# Design review: an antibody Fv against a DUF2188 domain-containing protein

The binder covers one face of a helix in this DUF2188 domain-containing protein, the loop that follows it and parts of the neighbouring strands. All structures and binding outcomes here are computed estimates, and none has been measured.

Target: MTEIHYGVVRVAGRWRLIGQGLNLDSYDSRKAATRAALRLTSFASGLGVPVDLHVQDENGGLRRKRISLGGRA

Starting design: VH: QVQLVQSGAEVKKPGSSVKVSCKAFGGISDNFVISWVRQAPGQGLEWMGRINPLYGKTNYAQKFQGRVTLIADKSTNTAYMELSSLRSEDTAVYYCAGFDLIGGGDQYLIWGQGTMVTVSS VL: DIQMTQSPSSLSASVGDRVTITCRASQGIDGPLAWYQQKPEKAPKSLIYAAQNLQSGVPSRFSGSGSGTDFTLTISSLQPEDFATYYCQQVYSSRNTFGGGTKVEIK

Here is the predicted structure of the unmutated complex.
């Protein structure tokens, strides 16, 4: 089982969505970046792509973020 | 750029089966997912099902459960949709649509050209 | 299954008009939604994925918004090539569904 891993991380004072196959975007806040990441990963998951999302906390650690899945693909 | 190319038009008798192919070109990833959608003449789009070939998972619309079979062959990058016990109301254009978050460049969600299937008595 | 109610079923508009098309889900779907454009005798073309993300190559006059049960596609200034039928699709549940379509016609 191979998952595509995505991260919301702070780089050079901005929050970025990173991962395989993504166009990297940057955001002014972790909240905005996380919201964008959830929209994309939930769409992919709804189509049956196994994705995992992690969000960087204030100490630099990555925390898994639950992706909302209605019927689960 | 990924491109989906489908097999040619078919004319079928009621009660028979049809198998439509959908071949992907242009460097798809292992996470490429294929959905099948049909459109009867003058009607809207109707989702039939999808397949994730990497995990062997299929999901079918309730209407087609038991009549549709989705198959993927990773060695040839080809997906197939087989619809059995054909009726005249199955006359439609059948589309494959692909999603590839990794290998699709900036075109993540693409469509094949469609395959006309005519079921006539 | 989640029912997608698309409105209006058709509309007439002039070049330069702002056009808004809506989809309403029978339950909350939180954004796994796509928008497609289809011209007669052609395969659908993807416009928007994940409710608001513009597919590459799609003009910026197209935008998507909404959450929960209510979603919109907006064309800020209608162009001659935009006369087509538009469909939404939810991919929230394992059994995806399309809206019934909105035909945009020249006035």
């Amino acid at each position: 089982m191979t998952e595509i891993h995505y991260g919301v991380v702070r780089v050079a004072g901005r929050w970025r969505l990173i991962g395989q196959g993504l166009n990297l975007d940057s955001y002014d806040s972790r909240k905005a970046a996380t919201r964008a990441a959830l929209r994309l990963t939930s769409f992919a998951s709804g189509l049956g792509v196994p994705v995992d999302l992690h969000v960087q906390d204030e100490n630099g650690g990555l925390r898994r973020k639950r992706i909302s899945l209605g019927g689960r693909a | 750029q990924v491109q989906l190319v489908q097999s040619g038009a078919e004319v079928k008798k009621p009660g028979s089966s049809v198998k439509v192919s959908c071949k992907a070109f242009g460097g798809i990833s292992d996470n490429f997912v294929i959905s099948w959608v049909r459109q009867a003449p003058g009607q809207g789009l109707e989702w039939m099902g999808r397949i994730n070939p990497l995990y062997g998972k299929t999901n079918y619309a309730q209407k087609f459960q038991g009549r549709v079979t989705l198959i993927a062959d990773k060695s040839t990058n080809t997906a197939y949709m087989e619809l059995s016990s054909l009726r005249s109301e199955d006359t439609a254009v059948y589309y494959c649509a692909g999603f590839d978050l990794i290998g699709g460049g900036d075109q993540y969600l693409i469509w094949g050209q469609g395959t006309m299937v005519t079921v006539s008595s | 299954d989640i029912q997608m109610t698309q409105s209006p079923s058709s509309l007439s508009a002039s070049v330069g008009d702002r056009v808004t098309i809506t989809c309403r889900a029978s339950q909350g779907i939180d954004g796994p939604l796509a928008w497609y454009q289809q011209k007669p005798e052609k395969a659908p073309k993807s416009l928007i994925y994940a409710a608001q993300n513009l597919q590459s190559g799609v003009p910026s006059r197209f935008s998507g918004s909404g959450s929960g049960t209510d979603f919109t596609l907006t064309i800020s200034s209608l162009q001659p090539e935009d006369f087509a039928t538009y469909y939404c699709q939810q991919v929230y549940s394992s059994r995806n569904t399309f809206g019934g379509g909105t035909k945009v016609e020249i006035k």

The helix presents R39, L40, F43, A44 and L47, the loop G48 and V49, and the strands I4, Y6 and L22. Binder residues are always marked VH or VL and numbered sequentially along each chain; unmarked residues are the target's. Each step modifies the parent, the best design so far.

Step 1. VH Y55S + VH L101M + VL Y49L. VH Y55 touches M1 and P50 and hydrogen-bonds to the T2 backbone, VH L101 contacts Y6, L22 and L40, and VL Y49 covers L40 and F43. Predicted affinity is higher, and all three changes carry forward. VH M101 reaches Y6, A44 and V49, VL L49 keeps F43, and VH S55 only grazes M1. VH Q107 gains a bond to the L40 backbone, while VH I102 and VH D106 lose their contacts. Flexible methionine may fit better between helix and strand, but its contribution is not isolated.

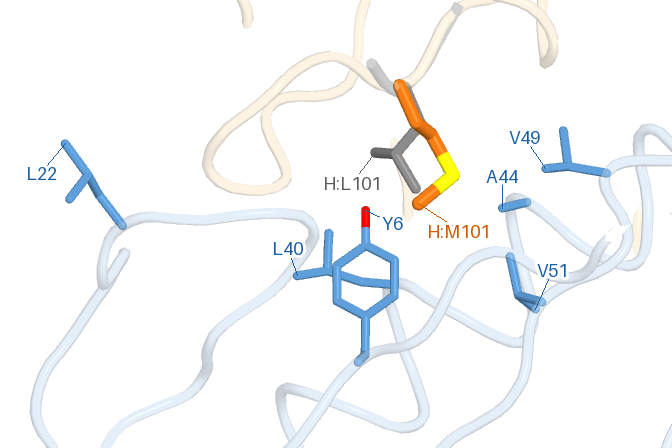
VH L101M beside Y6, L40, A44 and V49, with the old side chain gray, the new one orange and target residues blue. Each close-up shows one of several predicted models, with close polar atoms joined by dashes; some don't hold up in repeat predictions, and the text doesn't count them.

Step 2. VL G31Y + VL S94H. The old residues only brush R39 and G70, respectively. Predicted affinity rises, making this the parent. VL Y31 lies against R35, L38 and R39, and VL H94 reaches A73. An aromatic ring suits leucine and the long stems of arginines, so added helix coverage is a plausible reason, though either change could contribute.

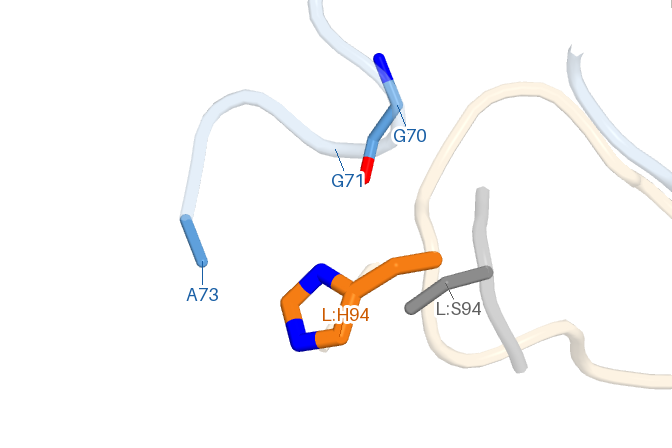
VL S94H near G70, G71 and A73.

Step 3. VH G104L + VH Q107G. The VH G104 backbone hydrogen-bonds to Y6, while VH Q107 touches L40 and bonds to its backbone. Predicted affinity is much lower. VH L104 only skims N23, and VH G107 makes no lasting contact. Losing both CDR-H3 anchors probably outweighs small gains around L47 to V49.

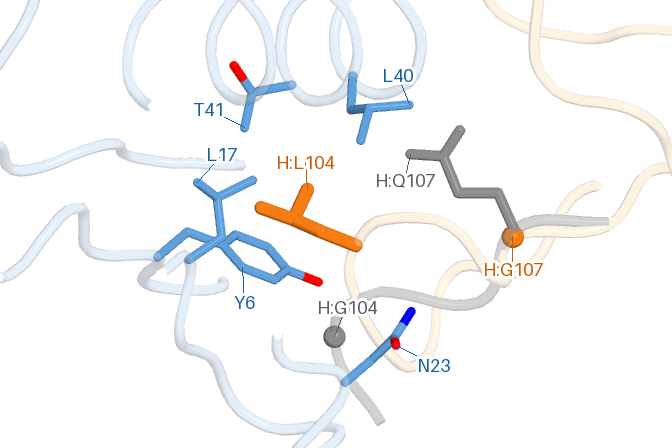
VH G104L + VH Q107G near Y6, N23 and L40, with the old binder laid onto the new pose.

Step 4. VH M101L + VL D30N. VH M101 rests against A44 and V49; VL D30 has no stable partner. Predicted affinity falls sharply, and no reliable pose emerges. Branched leucine may fit less well, but the starting design accommodates it, so the cause is unclear.

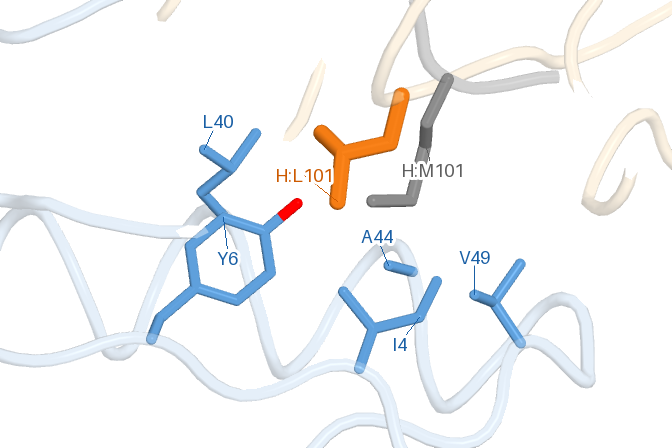
VH M101L among Y6, L40, A44 and V49.

Step 5. VH F99W + VL Y92N. VH F99 nestles among F43, A44, L47 and V49, while VL Y92 lightly touches the target's C-terminal tail. The pair gives much lower predicted affinity and an uncertain placement. Tryptophan may be too large for this hydrophobic patch, although removing the tyrosine could also matter.

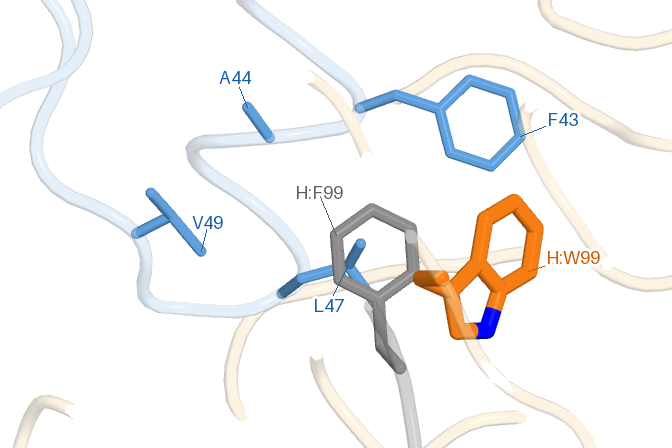
VH F99W beside F43, A44, L47 and V49.

Step 6. VH G103W + VL P32N. VH G103 grazes G19, Q20, L22 and L24, and VL P32 sits against S42 and F43. Predicted affinity is far lower. VH W103 spreads over Y6, L17 and G19 to G21, adding backbone hydrogen bonds, and VL N32 bonds to S42. However, the VH G104 bond to Y6 and the proline's F43 contact disappear, suggesting that the additions displace more useful interactions.

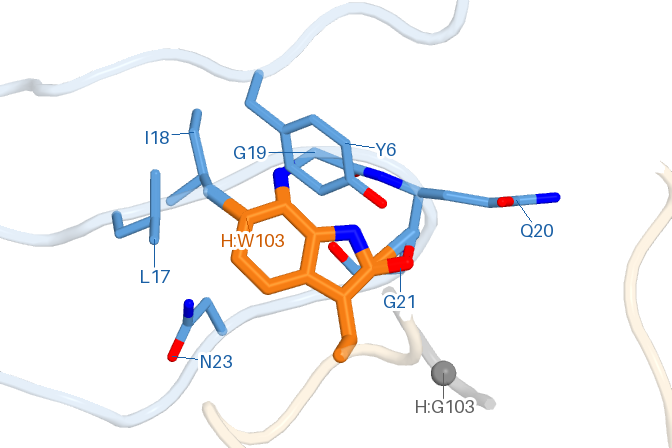
VH G103W near Y6, L17, G19, Q20 and G21.

Step 7. VH G104V + VL D30N + VL Y31N. VH G104 supplies the backbone bond to Y6, VL D30 has no steady contact, and VL Y31 spans R35, L38 and R39. Predicted affinity is lower. VH V104 touches Y6 and L17 without that bond, VL N30 remains unengaged, and VL N31 keeps only R39. A new bond from VL N53 to R39 apparently cannot offset the losses.

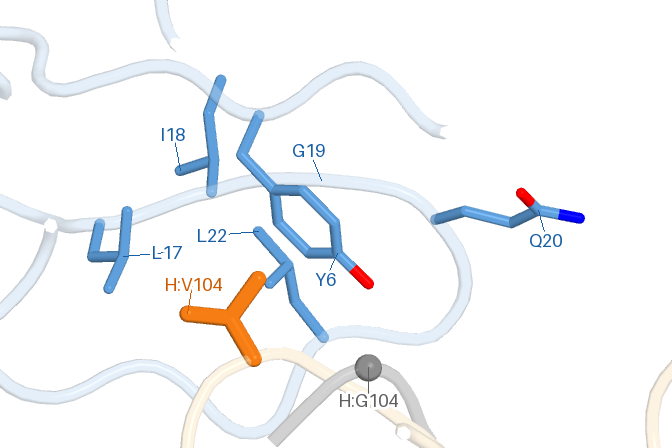
VH G104V beside Y6 and L17.

Step 8. VH N31M + VH G105E. VH N31 contacts I4 and V49; VH G105 passes close to L24 and L40. Predicted affinity drops steeply, with no dependable model of the complex. A charge beside two leucines may be costly, but the methionine's effect cannot be separated.

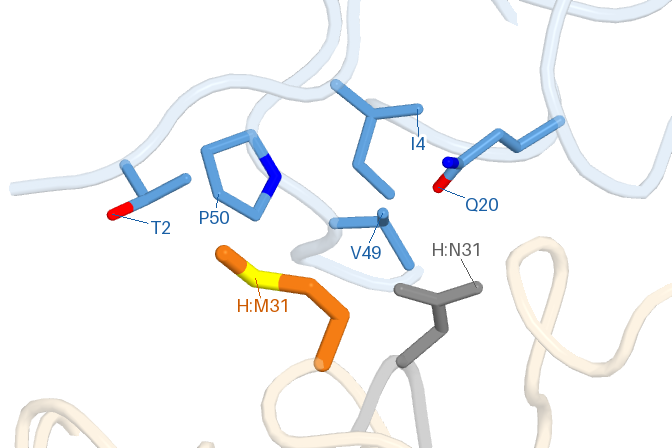
VH N31M near I4, V49 and P50.

Step 9. VH R50S + VH G104S + VH L109F. VH R50 touches L47 and bonds to the G46 and L47 backbone, VH G104 bonds to Y6, and VH L109 grazes L47. The result is much lower predicted affinity and an unresolved pose. Serine probably cannot match arginine's reach, and the other changes may reshape CDR-H3.

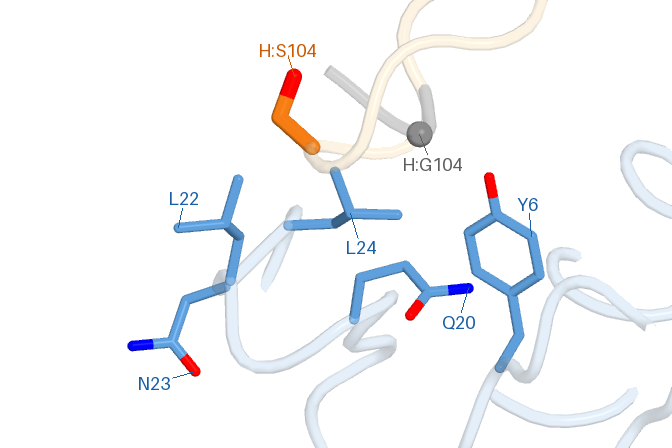
VH G104S near Y6, Q20 and L22.

Step 10. VH G103T + VL P32Q + VL S93R. VH G103 skims the strand around L22, VL P32 meets S42 and F43, and VL S93 brushes G46, G70 and G71. Predicted affinity is far lower, and the binder cannot be placed reliably. As in step 6, a flexible glycine and a rigid proline go together, possibly altering both loops.

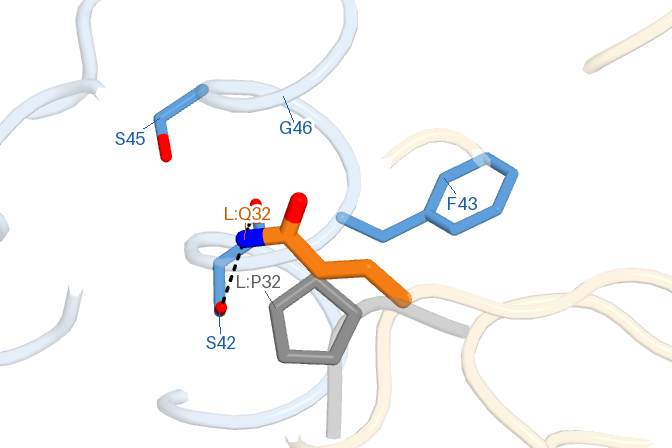
VL P32Q beside S42 and F43.

Step 11. VH G105H + VL L49I. VH G105 lightly contacts L24 and L40, and VL L49 leans on F43. Predicted affinity falls a long way. VL I49 retains F43, but VH H105 finds no partner, and the hydrogen bonds from VH G104 and VH Q107 both vanish. That pattern suggests a disturbed CDR-H3.

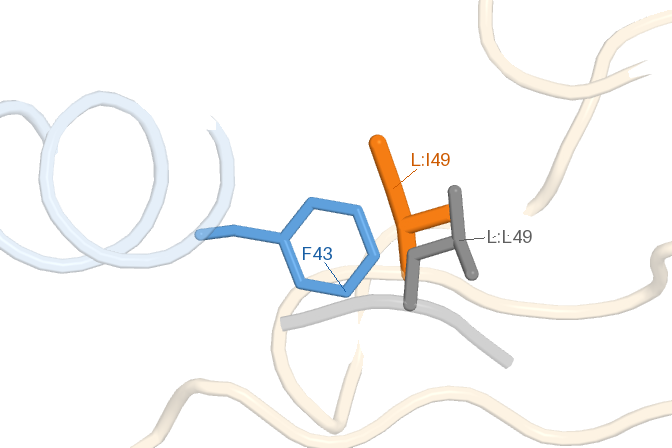
VL L49I beside F43.

Step 12. VH N52V + VH M101F. VH N52 bonds to the G48 backbone, and VH M101 contacts A44 and V49. Predicted affinity is much lower, with no trustworthy pose. Valine's side chain cannot form that bond, and a rigid ring may not fit where methionine does.

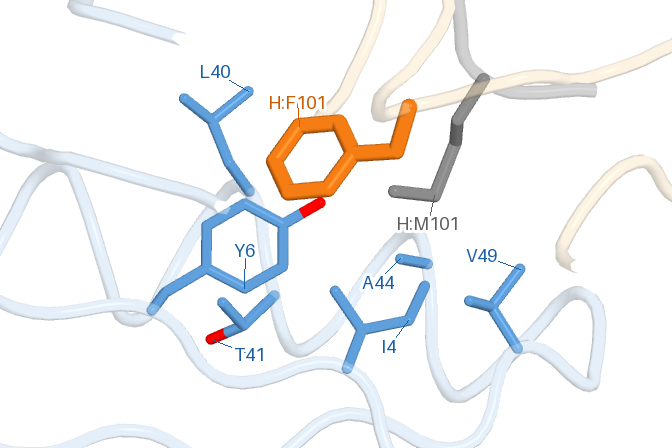
VH M101F among Y6, L40, A44 and V49.

Step 13. VH L109G + VL N53S + VL N96Q. All three old contacts are faint: VH L109 with L47, VL N53 with R39, and VL N96 with G46 and L47. Predicted affinity nevertheless drops sharply, leaving the pose uncertain. These contacts do not explain the loss.

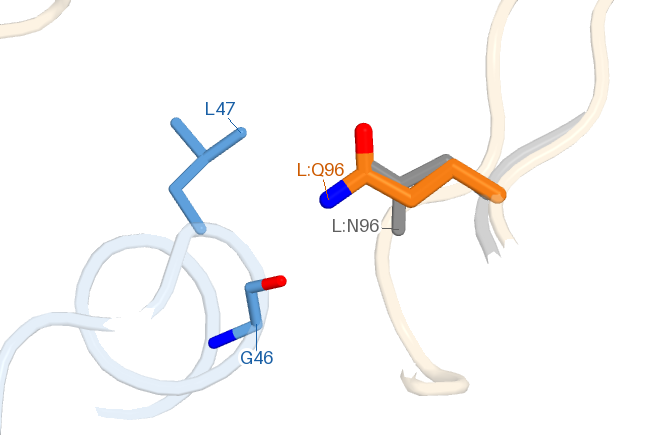
VL N96Q near G46 and L47, with the variant laid onto the earlier design's pose.

Step 14. VH V33H + VL Y31F + VL L49F. VH V33 skims L47 to V49, VL Y31 covers R35, L38 and R39, and VL L49 touches F43. Far lower predicted affinity comes with no credible placement. Histidine may crowd the loop after the helix, though the two phenylalanines could share the blame.

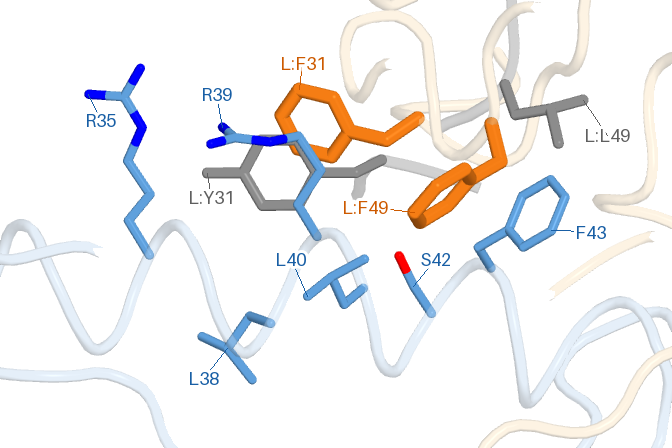
VL Y31F + VL L49F along R35, L38, R39 and F43.

Step 15. VH R50F + VH G103R + VH G105F. VH R50 bonds to the G46 and L47 backbone, while both glycines make only glancing contacts, including with L24. Predicted affinity is lower. VH F50 lies against L47 and G48, VH F105 meets L40 and F43, and VH R103 scarcely reaches G21. Leaving the helix's last backbone groups without arginine's bonds may cost more than the new packing returns.

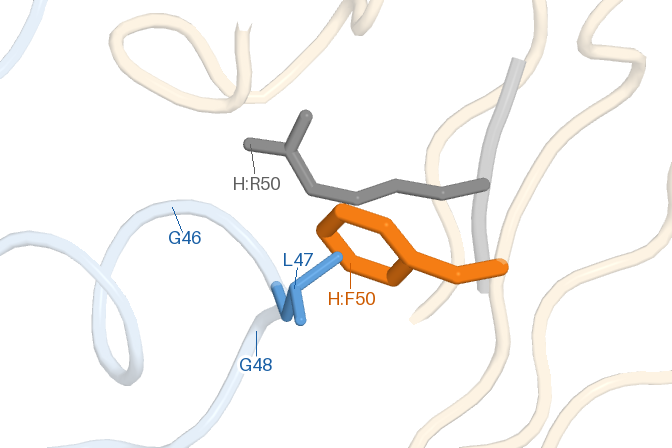
VH R50F beside G46, L47 and G48.

Step 16. VH F99M + VH G104S + VL A50I. VH F99 fills the patch between F43 and V49, VH G104 bonds to Y6, and VL A50 fits against R39 and F43. Predicted affinity declines greatly, and no convincing pose remains. Lost aromatic packing, a constrained loop or crowding by isoleucine could each contribute.

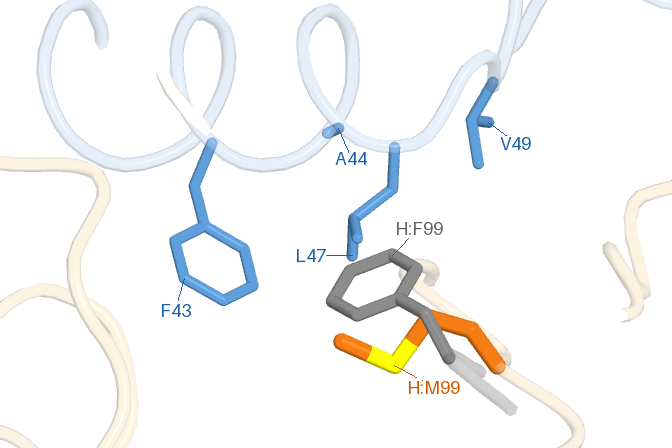
VH F99M beside F43, A44, L47 and V49.

Step 17. VL Q52W + VL N53W. VL Q52 lies along R39 and hydrogen-bonds to it; VL N53 only brushes it. Predicted affinity is lower. VL W52 covers A36, R39 and L40, and VL W53 covers L22, L24 and L40. The R39 bond is gone, as are those from VH G104 and VH Q107, so the rings may be competing with CDR-H3 for space.

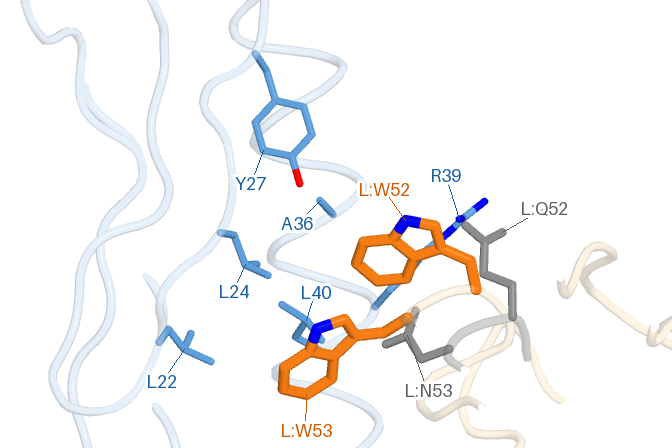
VL Q52W + VL N53W near L22, L24, A36, R39 and L40.

Step 18. VH V33T + VL N96H. VH V33 lightly touches L47 to V49, and VL N96 grazes G46 and L47. Predicted affinity is higher, and both changes are kept. VH T33 contacts L47 and G48 and bonds to the L47 backbone, while VL H96 bonds to the G46 backbone. VH R50 gives up those same bonds but gains contact with G48. Two shorter donors may satisfy the exposed carbonyls at the helix end better than one flexible arginine.

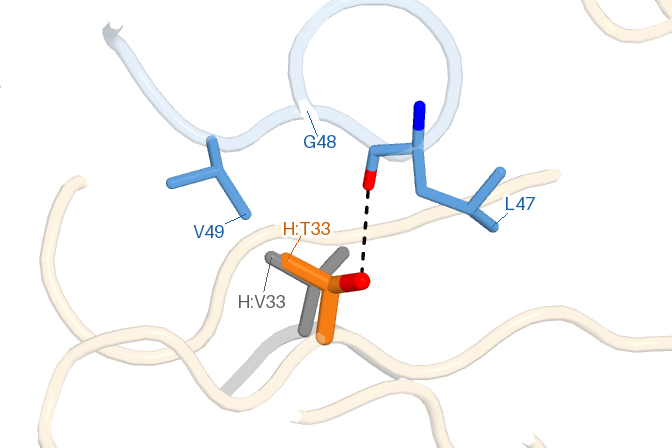
VH V33T beside L47, G48 and V49.

The best design is that of step 18, combining VH V33T + VH Y55S + VH L101M with VL G31Y + VL Y49L + VL S94H + VL N96H. Its predicted affinity is much higher than the starting design's, and its modelled interface is moderately confident.

Final design: VH: QVQLVQSGAEVKKPGSSVKVSCKAFGGISDNFTISWVRQAPGQGLEWMGRINPLSGKTNYAQKFQGRVTLIADKSTNTAYMELSSLRSEDTAVYYCAGFDMIGGGDQYLIWGQGTMVTVSS VL: DIQMTQSPSSLSASVGDRVTITCRASQGIDYPLAWYQQKPEKAPKSLILAAQNLQSGVPSRFSGSGSGTDFTLTISSLQPEDFATYYCQQVYSHRHTFGGGTKVEIK

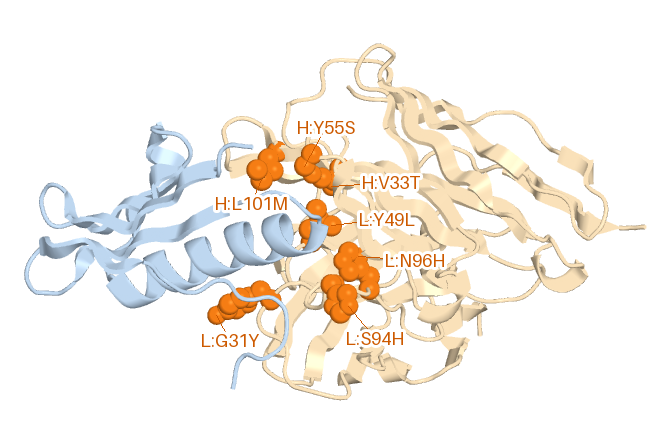
The whole final complex, with the target pale blue, the binder pale orange and side chains that differ from the start as orange spheres.

Every step combines changes, so preferences at single positions remain inferences. The predictions favor close hydrophobic packing around F43, L47 and V49: phenylalanine at VH 99, methionine at VH 101, and compact nonpolar residues at VL 32, VL 34, VL 49, VL 50 and VL 91. Further along the helix, they favor VL Y31 across R35, L38 and R39, with VL Q52 bonding to R39.

They also favor polar side chains that meet the target's backbone: VL H96 at G46, VH T33 at L47, VH N52 at G48 and VH Q107 at L40. They argue against replacing the glycines at VH 103 to 105, since every design that does so has lower predicted affinity, and against added bulk that gains contact at the expense of CDR-H3's bonds to Y6 and L40.